Interviewer: A loop tyrosine beside a proline marks the site on our target, a DUF503 domain-containing protein from Eubacteriales. Its sequence is: MTTLSARLTFYIPYSVSLKDKRQVCRSLVEKTRNRFNVSIAEVDTQDAHKTLTLGIAVVSGDTAHAQRSLNQIIRFMEEHAEAELIDIEEGA

The starting binder is a nanobody, numbered sequentially: QVQLQESGGGLVQAGGSLRLSCAASGSTSGIRFYGWYRQAPGKQREFVAISFGGFTKYAGSVKGRFTISRDNAKNTVYLQMNSLEPEDTAVYYCNVGDPGADYWGQGTQVTVSA

This is the structural model for those sequences.
Amino acid sequence: MTTLSARLTFYIPYSVSLKDKRQVCRSLVEKTRNRFNVSIAEVDTQDAHKTLTLGIAVVSGDTAHAQRSLNQIIRFMEEHAEAELIDIEEGA
Amino acid sequence: QVQLQESGGGLVQAGGSLRLSCAASGSTSGIRFYGWYRQAPGKQREFVAISFGGFTKYAGSVKGRFTISRDNAKNTVYLQMNSLEPEDTAVYYCNVGDPGADYWGQGTQVTVSA
Repeated sequence: MTTLSARLTFYIPYSVSLKDKRQVCRSLVEKTRNRFNVSIAEVDTQDAHKTLTLGIAVVSGDTAHAQRSLNQIIRFMEEHAEAELIDIEEGA
Repeated sequence: QVQLQESGGGLVQAGGSLRLSCAASGSTSGIRFYGWYRQAPGKQREFVAISFGGFTKYAGSVKGRFTISRDNAKNTVYLQMNSLEPEDTAVYYCNVGDPGADYWGQGTQVTVSA
């Protein structure tokens, strides 16, 4: 059994409030959960209205499969966020 | 250091058009977004338009009438403003930057008369 995780930091240049950030967060989390079986939550920068820091985790019986799943999820999130992915920290 | 030069403001009658420009100079290679904001007298500054990554976003009040565009070779962002209304009267500000820092122009006045 392998559990892999990543910490993703998104930049939202047009956000001027925590309400704006919350909408971006909810949209991205919902889209990602609808596509993948993934644990996902905001894990840092809760008070920063232009920065959204999300943690994701996957479990698999096989390390290669877990890594492919993690990579697919990160790619999906980058493509579907109305925000710029500026940092990826795996194993966080 | 980034310096911004805004131009293209002025007086126009309702229904008219203006094109604003904002030229960036200095350390421009790190700029990740270009945007426009505006502030009418007695009101808070409000978002108008932004271009970043593969995305373009507009305030609802200007969608369909205003178009943001970029010339990367000149480090210049434009705001094409069509079908102008008196409610569009404001000082328009250019805002550019990256996650670490952003920069603001001094503003250009747009006045739309009835």

How do they meet?

Designer: Every structure here is computed, and so is every outcome drawn from it; nothing is measured. The target offers Y11, E84 and I86 on strands, P13, Y14 and A81 to A83 in loops, and helical E79 and H80. Other positions I mention are the binder's: CDR1 and CDR3 meet the strands, while CDR2 and framework F47 cover the loops.

Interviewer: R32 in CDR1 forms a salt bridge with E84, and P99 in CDR3 rests on Y11 and I86. Do R32N and P99W hold the target more firmly?

Designer: Less firmly, by prediction, and no reliable pose emerges. Lost charge or added bulk could be responsible.

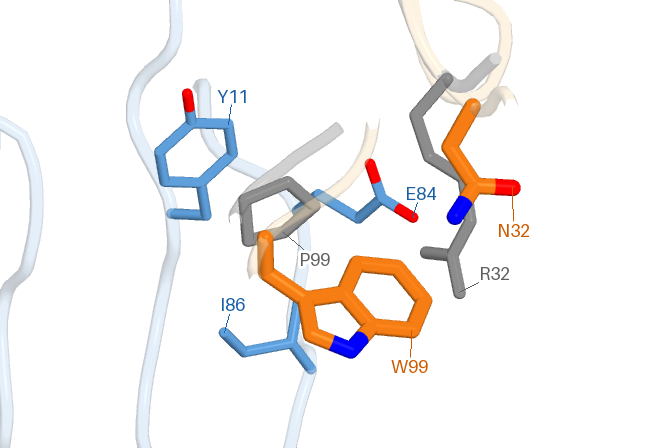
R32N and P99W near target Y11, E84 and I86, with old side chains gray, new ones orange and target residues blue. Throughout, dashed lines are the polar contacts of just the one model drawn; the text follows the consensus of the predictions, so the two can differ.

Interviewer: In CDR2, F52 touches P13, Y14, E82 and A83, and F55 touches A81 and E82. Do F52L and F55L improve the fit?

Designer: Predicted binding worsens, and the placement is uncertain. Removing both rings may leave too little covering the loops.

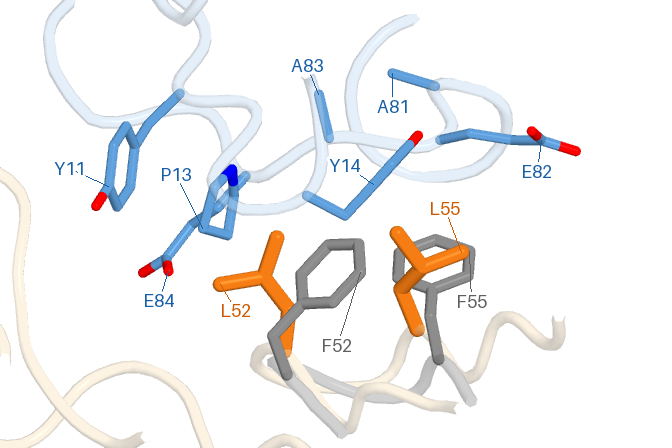
F52L and F55L near target P13, Y14 and A81 to E84.

Interviewer: Back at the salt bridge and the proline against Y11 and I86, does the R32K, P99H mutant retain less affinity?

Designer: No, it is predicted to hold more and becomes the running best. K32 only grazes E84, and D98 loses its backbone hydrogen bond to Y11. But H99 keeps the proline's contacts and hydrogen-bonds to E84, which may compensate.

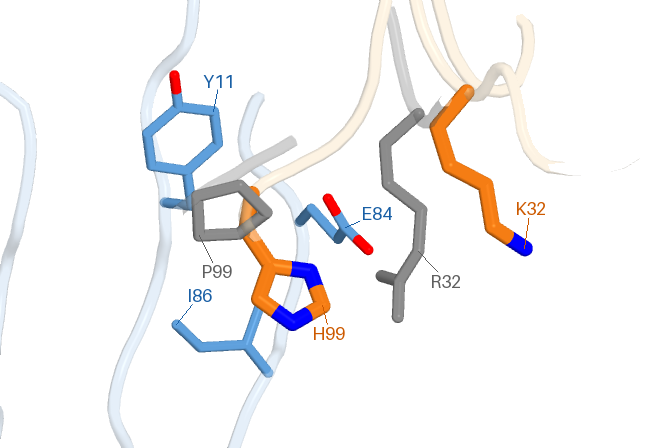
R32K and P99H near target Y11, E84 and I86.

Interviewer: F33 in CDR1 lies against Y11 and P13, while D98 brushes Y11. How would you classify F33N with D98G?

Designer: Strongly detrimental in the model, with no dependable pose. Asparagine probably covers those rings poorly, and glycine may loosen CDR3.

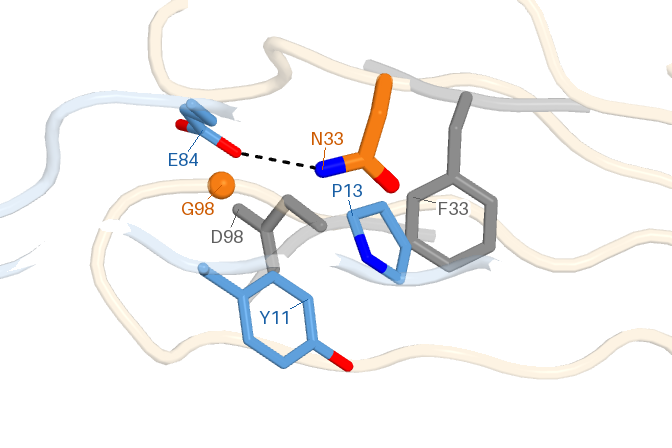
F33N and D98G near target Y11, P13 and E84.

Interviewer: G30 has no steady contact, K32 grazes E84, and H99 meets Y11, E84 and I86. Do G30S, K32N and H99V tighten the hold?

Designer: The predicted hold is far weaker, and the pose unresolved. Losing both a positive charge and a hydrogen bond beside E84 may explain it.

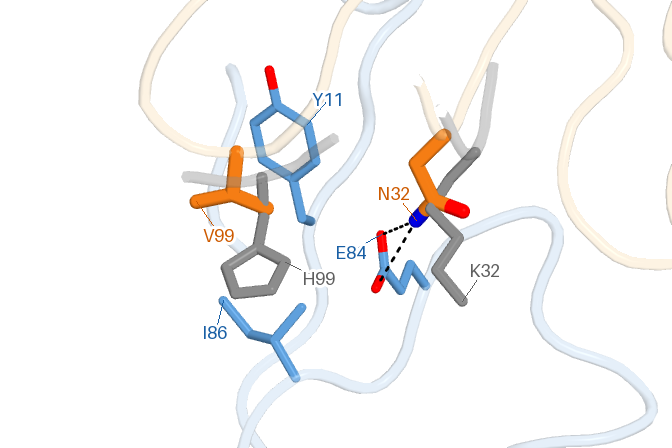
K32N and H99V near target Y11, E84 and I86.

Interviewer: F33 covers Y11 and P13, F55 touches E82, and D98 skims Y11. Do F33V, F55R and D98S make a better match?

Designer: Computed binding worsens sharply, without a trustworthy pose. Arginine could pair with E82, but apparently cannot offset the other changes, including two lost rings.

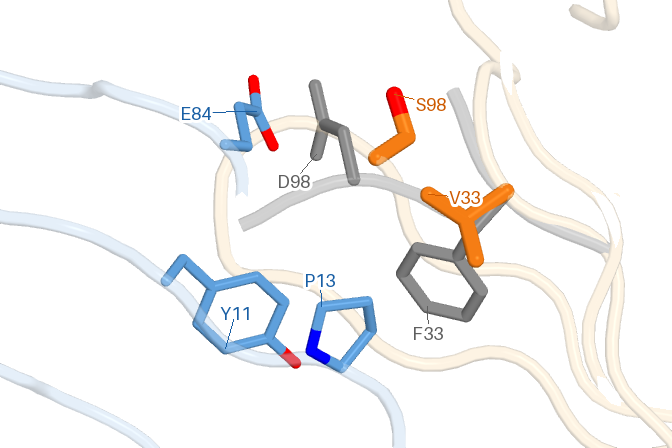
F33V and D98S, overlaid on the earlier pose, near target Y11, P13 and E84.

Interviewer: I50 in CDR2 sits against P13 and Y14, K32 grazes E84, and F55 touches E82. Do K32V, I50W and F55S cost affinity?

Designer: Yes, a great deal is predicted to go, and no clear pose remains. Tryptophan may crowd the loop while serine gives up packing.

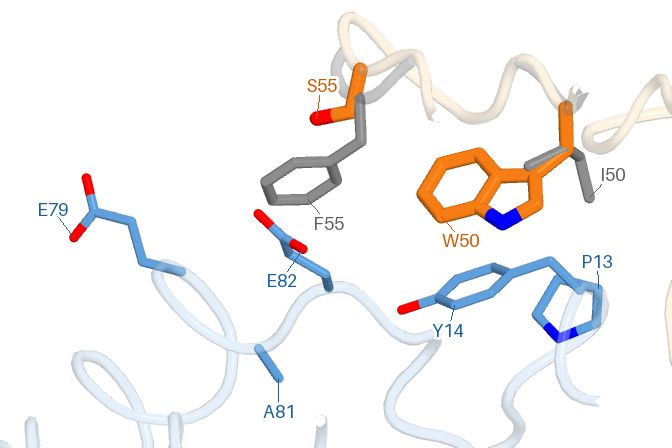
I50W and F55S, overlaid on the earlier pose, near target P13, Y14, E79, A81 and E82.

Interviewer: F33 and I50 share P13, with Y11 and Y14 on either side. Are F33L and I50L enhancing, neutral or detrimental?

Designer: Very detrimental by prediction, with no settled pose. Both positions stay hydrophobic, so shape probably matters here.

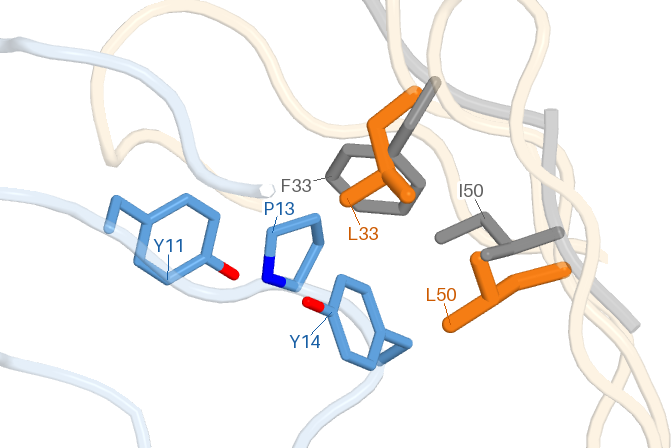
F33L and I50L near target Y11, P13 and Y14.

Interviewer: F52 spans P13, Y14, E82 and A83, and H99 contacts Y11, E84 and I86. I'm curious whether F52L with H99V binds more firmly.

Designer: More firmly, the model says, making this the running best. L52 meets P13, A83 and E84. V99 keeps Y11 and I86 without the hydrogen bond, while K32 and the like-charged D98 close in on E84. A smaller residue 52 may let the binder reseat. Both mutations appeared in losing mutants, so context matters.

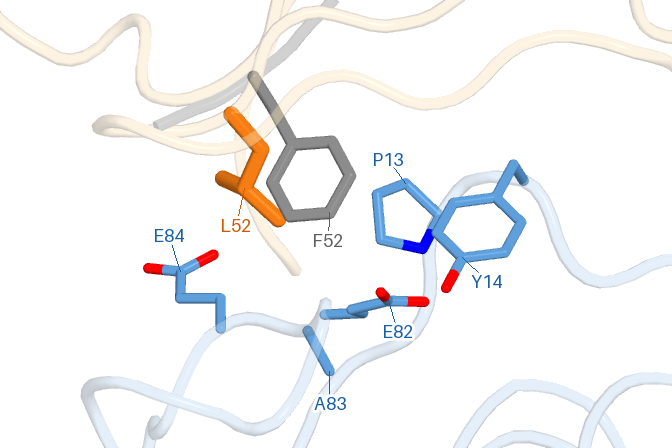
F52L near target P13, Y14 and E82 to E84.

Interviewer: Now F33 touches just P13, K57 in CDR2 touches Y14, and V99 touches Y11 and I86. Do F33W, K57I and V99H improve complementarity?

Designer: Yes, predicted binding improves, and all three carry forward. W33 spans Y11 and P13, and I57 lies against Y14 and E82. H99 keeps valine's contacts and adds backbone and side-chain hydrogen bonds to E84. F55 trades Y14 for H80 and A81, and L52 leaves E84. Broader packing and the new bonds plausibly share the credit.

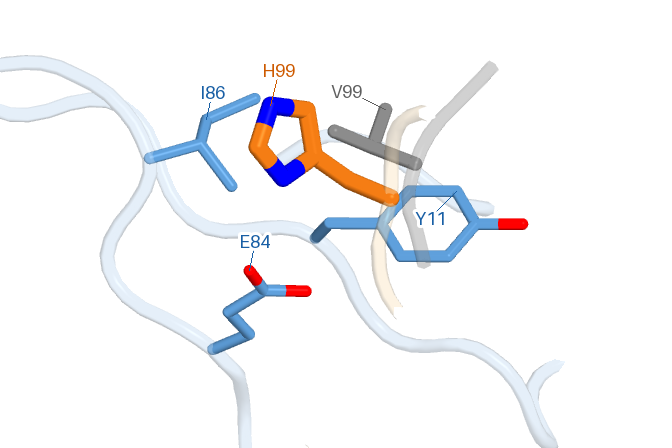
V99H near target Y11, E84 and I86.

Interviewer: D98 sits near E84, negative against negative, and G30 has no steady partner. Does the G30S, D98K mutant retain less affinity?

Designer: Yes, less is expected. S30 finds no partner, and K98 hardly reaches E84. W33 gains a hydrogen bond to E84, and framework Y37 one to P13's backbone. However, H99 loses Y11 along with its packing and side-chain bond to E84, perhaps outweighing the relieved repulsion.

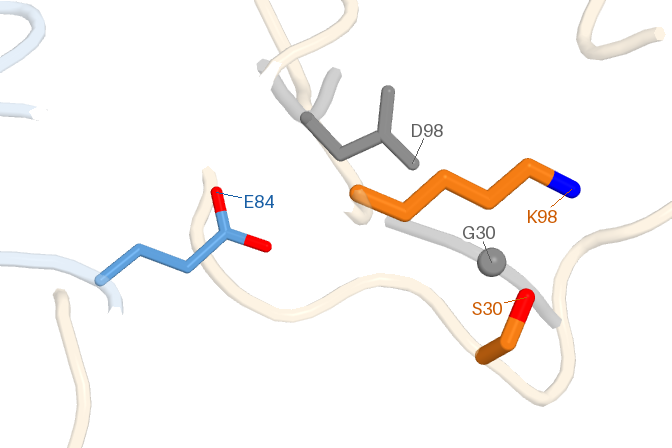
G30S and D98K near target E84.

Interviewer: W33 covers Y11 and P13, I57 meets Y14 and E82, and H99 engages Y11, E84 and I86. How do you class W33F, I57K and H99L?

Designer: Heavily detrimental, as computed. F33 keeps both contacts, but K57 keeps only Y14, and L99 only the backbone bond to E84. F55 leaves H80 and A81 for Y14. New hydrogen bonds from Y37 and D102 apparently cannot replace the lost packing.

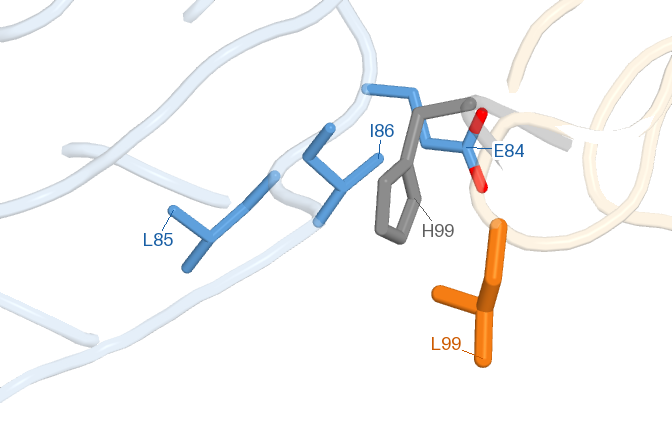
H99L near target E84, L85 and I86, with the old binder overlaid on the new pose.

Interviewer: I50 touches P13 and Y14, I57 touches Y14 and E82, and D98 neighbors E84. Do I50Y, I57L and D98Y give a firmer grip?

Designer: A looser one is predicted. Y50 keeps both contacts, but L57 loses E82 and Y98 scarcely meets E84. Although W33 and Y37 gain hydrogen bonds, L52 leaves P13 and F55 leaves H80 and A81, suggesting CDR2 sits less snugly.

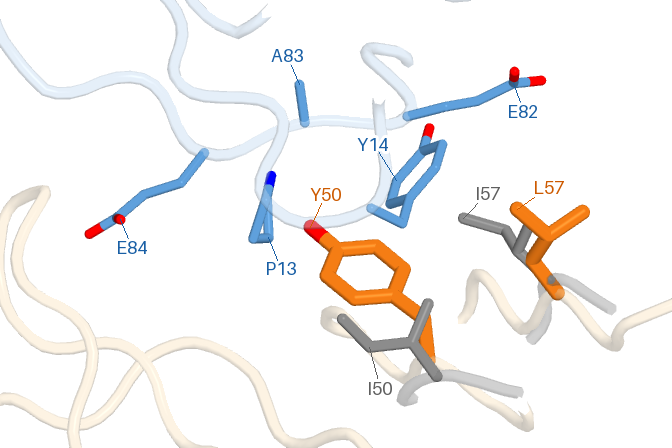
I50Y and I57L near target P13, Y14 and E82 to E84.

Interviewer: D102 in CDR3 has no steady contact, and D98 still faces E84. Do D98K and D102E improve the fit?

Designer: Predicted binding is about unchanged, so the running best stands. E102 packs against Y11 and hydrogen-bonds to it, K98 grazes E84, and W33 and Y37 gain hydrogen bonds. Yet W33 and H99 lose Y11, and H99 its side-chain bond to E84. Gains and losses seem to cancel.

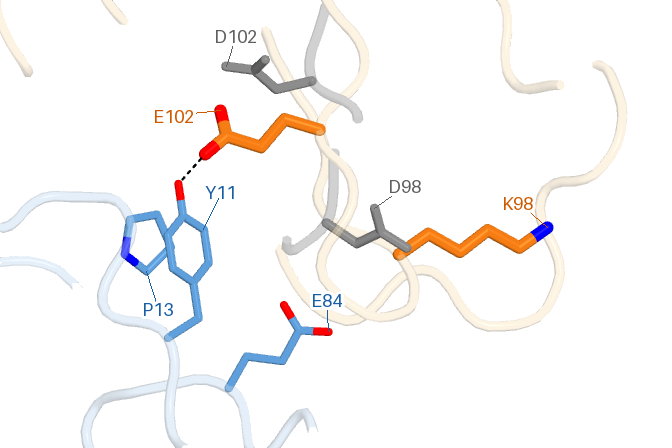
D98K and D102E near target Y11, P13 and E84.

Interviewer: W33 and I50 together cover Y11, P13 and Y14. Do W33M and I50H leave less affinity?

Designer: Far less is predicted, with no credible pose. Flexible methionine and polar histidine probably match those rings poorly.

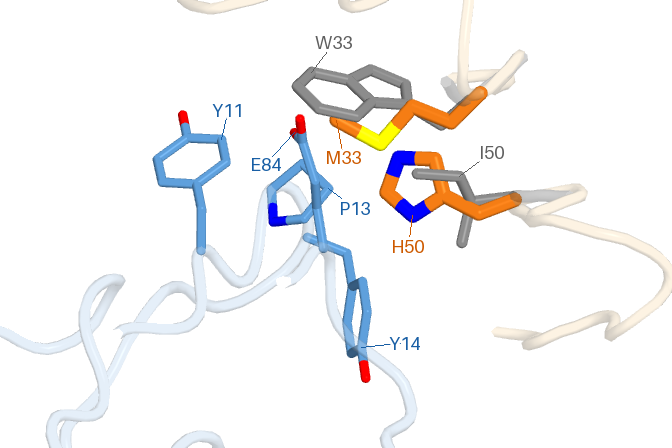
W33M and I50H, overlaid on the earlier pose, near target Y11, P13, Y14 and E84.

Interviewer: K32 rests on E84, and L52 on P13 and A83. What is your verdict on K32D with L52F?

Designer: Strongly detrimental in the prediction, with the placement uncertain. Aspartate may repel E84, and phenylalanine, tolerated earlier, may no longer fit.

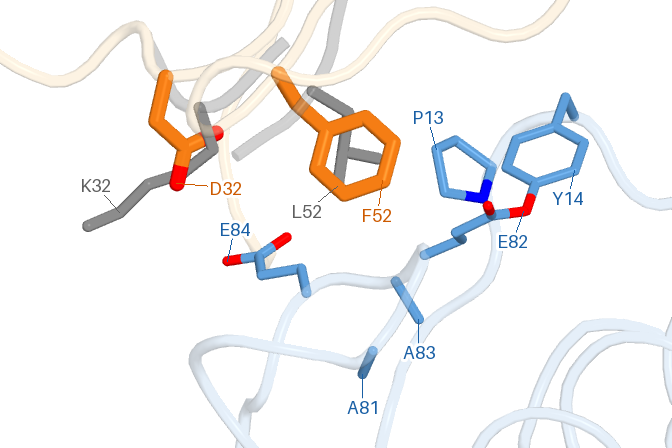
K32D and L52F, overlaid on the earlier pose, near target P13, Y14 and A81 to E84.

Interviewer: Which design comes out on top?

Designer: The one carrying R32K, F33W, F52L, K57I and P99H. Its predicted binding is far better than the start's, with moderate confidence in the interface: QVQLQESGGGLVQAGGSLRLSCAASGSTSGIKWYGWYRQAPGKQREFVAISLGGFTIYAGSVKGRFTISRDNAKNTVYLQMNSLEPEDTAVYYCNVGDHGADYWGQGTQVTVSA

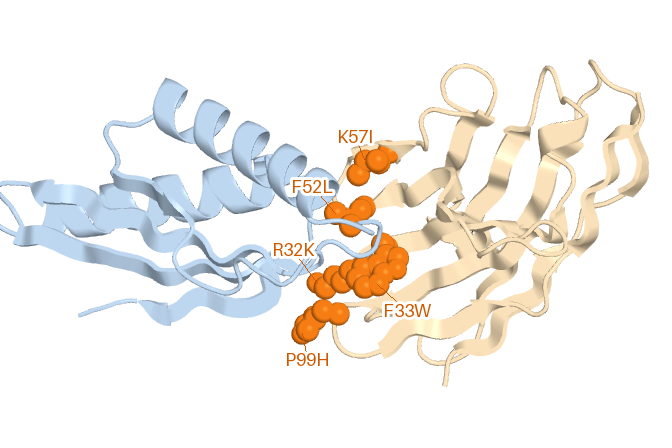
The whole complex, target pale blue and binder pale orange, with side chains that differ from the start as orange spheres.

Interviewer: What does this target want from a binder?

Designer: Mutations always come in groups here, so individual credit is tentative. The predictions favor an aromatic at 33, preferably tryptophan, over Y11 and P13. They favor hydrophobic cover for the loops: F47, I50 and I57 around Y14, L52 on P13 and A83, and F55 across H80 to E82. Beside E84, they favor a positive residue at 32 and histidine at 99, which hydrogen-bonds there while packing on Y11 and I86.

Removing the like charge at 98 brings no predicted gain in these mutants. Avoid losing the ring at 33 or 55, replacing I50, or making 32 neutral or acidic: every mutant that does so is predicted to bind worse.